A surface that mixes carboxylates with aliphatic and aromatic side chains poses a chemical problem: a binder must bury nonpolar groups without stranding charges away from water. The site examined here was such a surface, on a type II toxin-antitoxin system HicB family antitoxin from Polynucleobacter, possibly represented by a single domain. All structures were modeled, and the effects on binding estimated from them have not been tested by experiment.

The target sequence was: MFRYPAILSKDGRNILVTFPDVPEAITFGKNESEALDKAIEALETGLSFYVDSRKPLPKPSRAKRGQKLISPSALESAKLGIYQAMMDQGIKKTELARRLGWHMPQIDRLFDLKHSSKFDQIESAANALGCHIEITVAA

The starting design, a helical minibinder of 69 residues, was: DPNLIQKYLKHLSPSEREAFLKLIGEAQEKFSREEKKEFVKLFFEQVEKGKSFEEIEKVMKEFVKEKLQ

In silico complex, binder last:
Amino acid sequence: MFRYPAILSKDGRNILVTFPDVPEAITFGKNESEALDKAIEALETGLSFYVDSRKPLPKPSRAKRGQKLISPSALESAKLGIYQAMMDQGIKKTELARRLGWHMPQIDRLFDLKHSSKFDQIESAANALGCHIEITVAA
Amino acid sequence: DPNLIQKYLKHLSPSEREAFLKLIGEAQEKFSREEKKEFVKLFFEQVEKGKSFEEIEKVMKEFVKEKLQ
Repeated sequence: MFRYPAILSKDGRNILVTFPDVPEAITFGKNESEALDKAIEALETGLSFYVDSRKPLPKPSRAKRGQKLISPSALESAKLGIYQAMMDQGIKKTELARRLGWHMPQIDRLFDLKHSSKFDQIESAANALGCHIEITVAA
Repeated sequence: DPNLIQKYLKHLSPSEREAFLKLIGEAQEKFSREEKKEFVKLFFEQVEKGKSFEEIEKVMKEFVKEKLQ
């Protein structure tokens, strides 16, 4: 869904992480594990530029050899999915609020990727857009 | 150009890259999400203007200093 290829580049003892599809997402770590952990936050912050500016989300490219696929957290991925559906349908925040019977601050918090929205609110918003959320917890 | 930043970073010397990573690390640790967006926007603007790394580092260091006051 929101799996973006990341380029990990060694730089002495540091590993630089960049995203071809999300130039705003840049970070580094002292090792691969740290770099990948920080890459998740960098990706989330980078994608928030598009949500805040009401721009279409960048389309993920196919990962090239040696690139790592990075996804936002499950919570932020769900909220990005709602944003994508709203954009794809040409629906504005005010219309979504009307469908849900929500005040505008509730809609604003839904699209604030750092806000810990309640799952029932996320599910309700998806349903208001004619979408269905499926959840898989895999080992 | 979607690859402008990647191309720019590729051409940095080892010492320039180390200085850049230090600035990024400081922003990541100390800035709010909004301040990080401002940092990235300013950096992109300097790269698009064709500025040298020395010029960009000076601008970005001053930005960091002002935000942490």

This design had no dependable placement on the target, so its residues could not be assigned partners. It served as the current lead, the design from which each mutant was made and against which it was compared.

The first mutant, K37→V, replaced a long cationic side chain in the binder's third helix with a short, branched one. It was computed to be unfavorable. The binding mode remained uncertain, leaving no contacts to explain the loss.

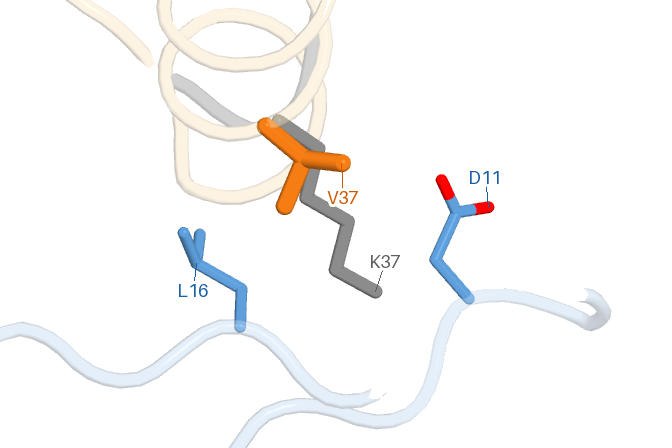
K37→V with target D11 and L16, the old binder overlaid on the new pose; in the close-ups the old side chain is gray, the new one orange and target residues blue. Throughout, dashed lines are the polar contacts of just the one model drawn; some don't hold up in repeat predictions, and the text doesn't count them.

V40→K put a charge at a small nonpolar position in the same helix. The computed effect was unfavorable, and the binder was still not reliably placed. If this position faced nonpolar surface, stripping water from an ammonium group could have been costly.

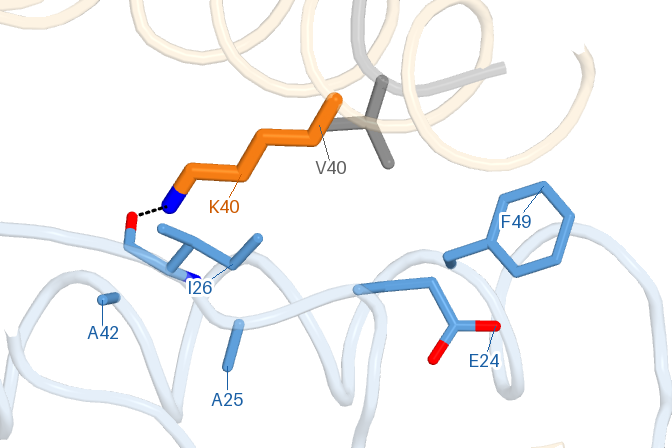
V40→K with target E24, I26 and F49.

V40→I + F44→L enlarged one hydrophobic side chain of the third helix and shrank another a turn away. Together the edits were computed to be neutral, with the placement unresolved. Either both mattered little or their effects canceled.

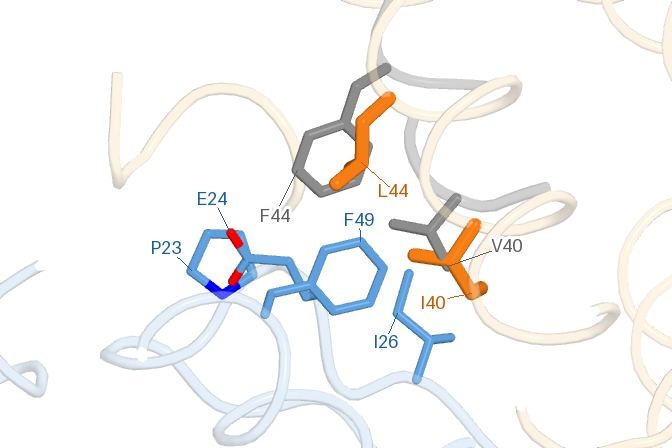
V40→I + F44→L with target P23, E24, I26 and F49.

In the second helix, I24→V shortened a branched side chain by one carbon. This was computed to make little difference, and no trustworthy contacts emerged.

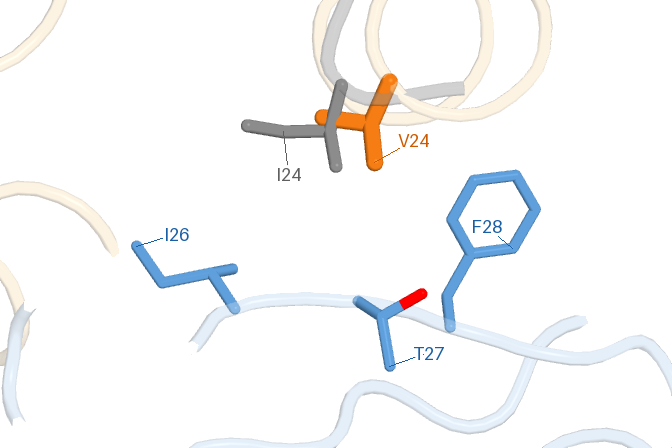
I24→V with target I26, T27 and F28.

V40→A reduced the valine to a methyl group. The mutant was computed to be unfavorable. Its orientation was again doubtful, but the result suggested that nonpolar bulk at position 40 had some value.

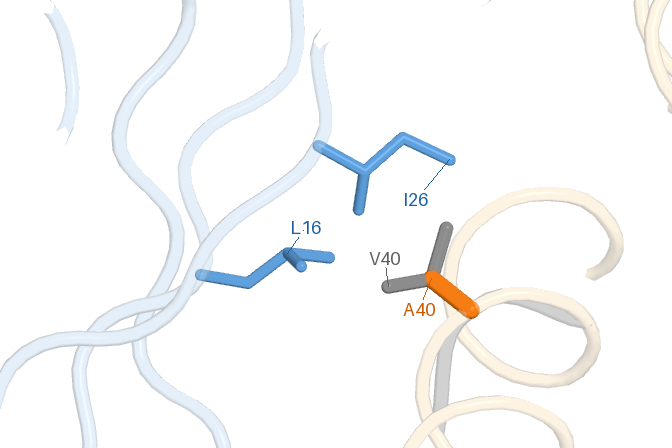
V40→A with target L16 and I26, the old binder overlaid on the new pose.

K36→Y exchanged a third-helix lysine for an uncharged aromatic residue. The computed outcome was essentially unchanged, and the tyrosine had no identifiable partner.

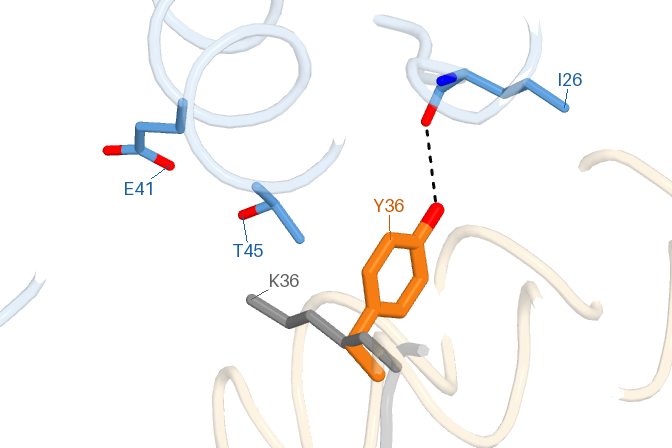
K36→Y with target I26, E41 and T45.

R33→Y + K37→I removed two positive charges from one face of the third helix. The pair was computed to be unfavorable, and the complex stayed poorly defined. Losing cations may have weakened attraction to an acidic surface, although neither edit could be blamed individually.

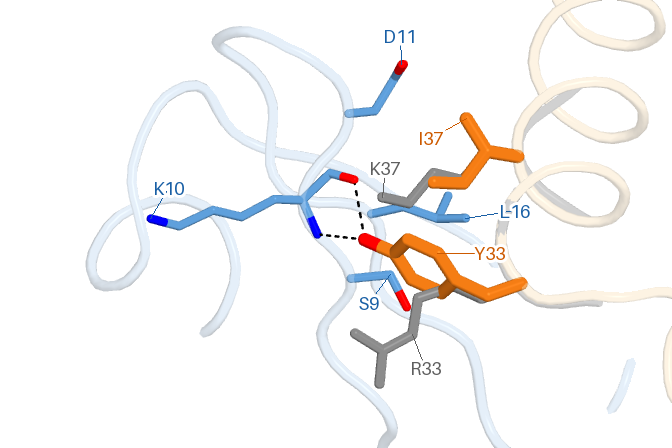
R33→Y + K37→I with target S9, K10, D11 and L16, the old binder overlaid on the new pose.

With F20→Q, a polar amide replaced an aromatic ring in the second helix. The exchange was computed to be neutral and left the binding mode as uncertain as before.

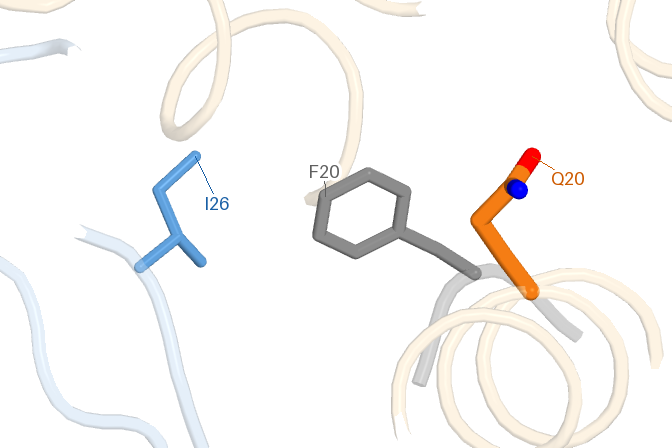
F20→Q with target I26.

V40→F installed a large, flat ring in place of the valine. No appreciable change was computed, and the binder did not settle. Added hydrophobic area alone appeared to be insufficient there.

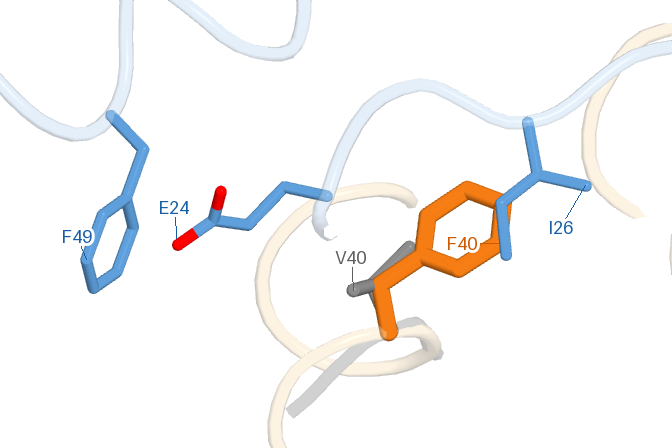
V40→F with target E24, I26 and F49.

R33→A deleted the arginine's guanidinium group and most of its chain. This was computed to be neutral. With neither design reliably docked, the comparison said little about what arginine could do in a formed interface.

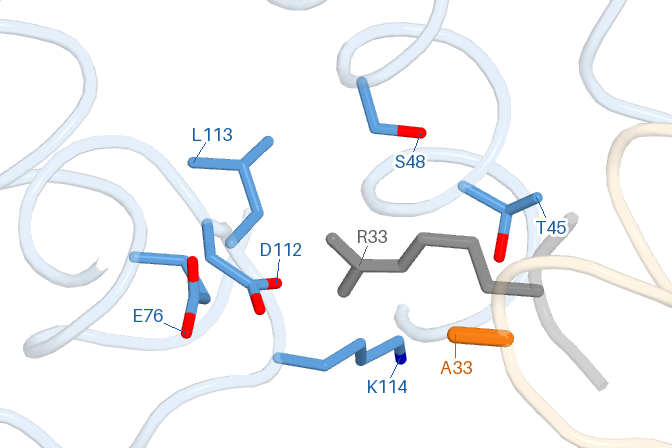
R33→A with target T45, S48, E76 and K114.

F44→Y added a hydroxyl to the ring in the third helix. The computed result stayed level with the current lead, still without a credible placement.

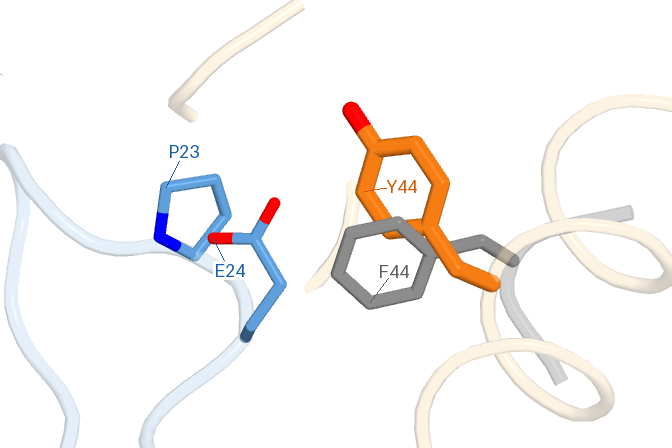
F44→Y with target P23 and E24.

V40→I, made alone, lengthened the valine by one carbon while keeping its branching. It was computed to be strongly favorable, and the mutant became the current lead. The binder now had a defined position, with I40 packed against target loop residue E24 and helical F49.

A close steric fit was the likely reason: alanine and valine may have been too small, phenylalanine the wrong shape and lysine too polar. Because the same edit had brought no gain alongside F44→L, leucine at position 44 apparently canceled the benefit.

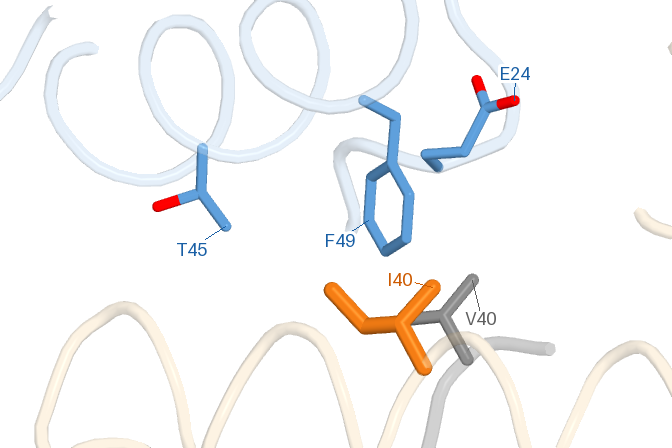
V40→I with target E24, T45 and F49.

R33→K kept the charge at position 33 but changed the group carrying it. In the current lead, the arginine formed salt bridges with target helical residues E41, E44 and E76 and lay against E44, T45 and the like-charged K114. The edit was computed to be strongly unfavorable. Lysine still packed against target K114, but traded the glutamate bridges for one to D112.

A broad guanidinium group can donate hydrogen bonds to several carboxylates at once, which lysine's compact ammonium group probably could not reproduce. R33→A had presumably been tolerated because the starting design had no settled network to lose.

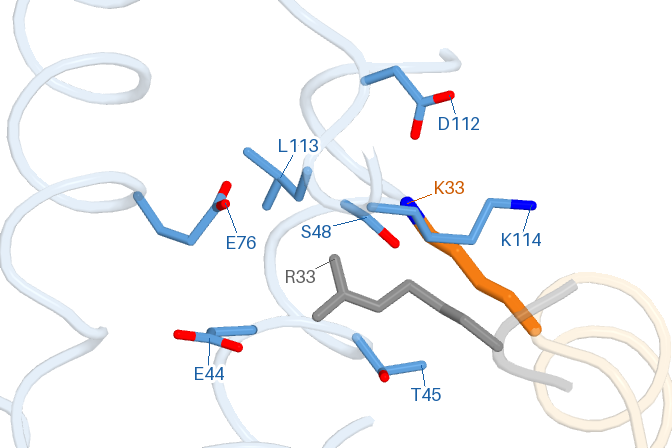
R33→K with target E44, E76, D112 and K114.

V47→I enlarged a third-helix residue that made no persistent contact with the target. Its effect was computed to be negligible. Isoleucine found no lasting partner either, so the extra carbon probably lay outside the interface.

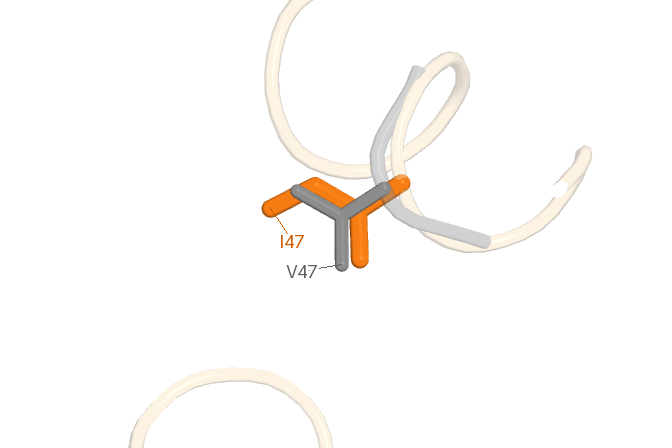
V47→I, with no target residue near enough to be drawn.

I24→L, made in the lead containing I40, moved the branch point of a side chain that rested on target strand residue F28. The computed effect was strongly favorable, and this mutant became the current lead. Leucine reached both I26 and F28 of the target. Elsewhere, binder L9 gained packing against target I26 and binder Q28 hydrogen-bonded to the I26 backbone, while binder L21 lost its contact with target D11.

Leucine branches farther from the backbone than isoleucine or valine and suits a helix better. That geometry may have seated the second helix more closely on the strand, which the earlier shortening to valine would not be expected to do.

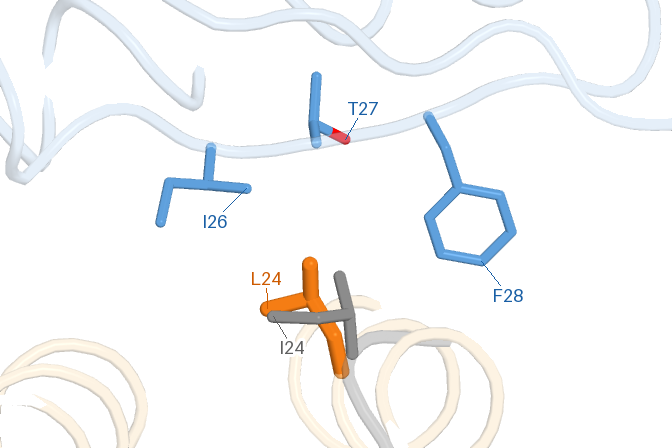
I24→L with target I26, T27 and F28.

K36→Q + K41→A removed two lysines from the third helix of the lead containing L24 and I40. Binder K36 had formed a salt bridge with target E41, whereas binder K41 only grazed target F49. The combination was computed to be favorable and was carried forward. Q36 merely brushed target T45, A41 remained at the fringe of F49, and binder L24 lost its packing against target F28.

These contacts did not explain the gain, and neither edit could be credited alone. They did suggest that the salt bridge from position 36 was dispensable.

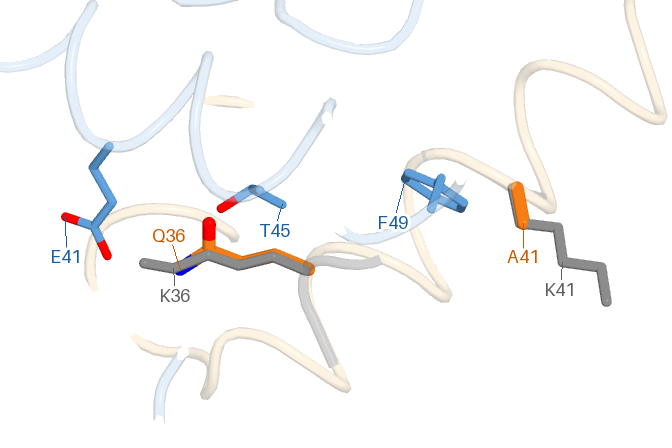
K36→Q + K41→A with target E41, T45 and F49.

The best design overall thus carried I24→L + K36→Q + V40→I + K41→A. It was computed to be far more favorable than the start, and its interface was predicted with confidence.

Its sequence was: DPNLIQKYLKHLSPSEREAFLKLLGEAQEKFSREEQKEFIALFFEQVEKGKSFEEIEKVMKEFVKEKLQ

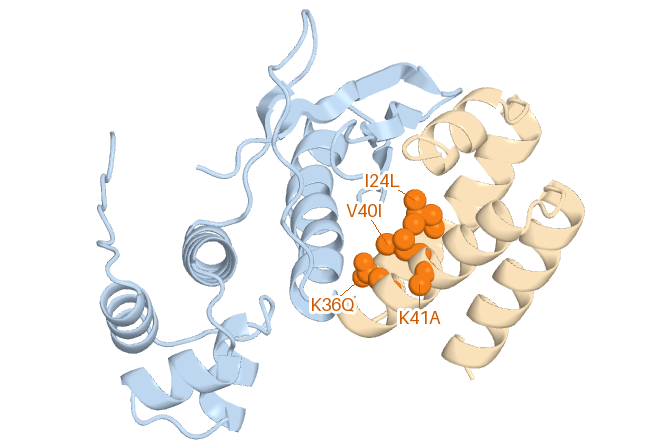
The whole final complex, with the target pale blue, the binder pale orange and side chains that differ from the start shown as orange spheres.

The predictions favored a binder that met the target's nonpolar patches with closely fitting side chains. Isoleucine at binder position 40 packed against target E24 and F49, and neighboring F44 covered target P23 and E24. On the strands, leucine at binder position 24 joined L9 against target I26, while binder L21 covered target L16 and F28. Binder amides secured exposed backbone: Q6 hydrogen-bonded to that of target F19 and P20, and Q28 to that of I26, with a further bond to T27.

The acidic patches were best matched, in the models, by specifically placed cations. Arginine at binder position 33 bridged target E44 and E76. Binder K37 lay along target T45, S48 and F49, hydrogen-bonding to S48 and pairing with D52, and binder R17, never varied, paired with target D11. Like charges remained close between binder E34 and target D52 and between binder R33 and target K114.

The predictions argued against lysine at position 33, valine at 37, alanine or lysine at 40, and leucine at 44 beside I40. Phenylalanine at 40 and extra bulk at 47 offered nothing, and the lysines at 36 and 41 could be given up together. What they favored most was aliphatic side chains of the proper shape at 24 and 40, with the arginine at 33 preserved.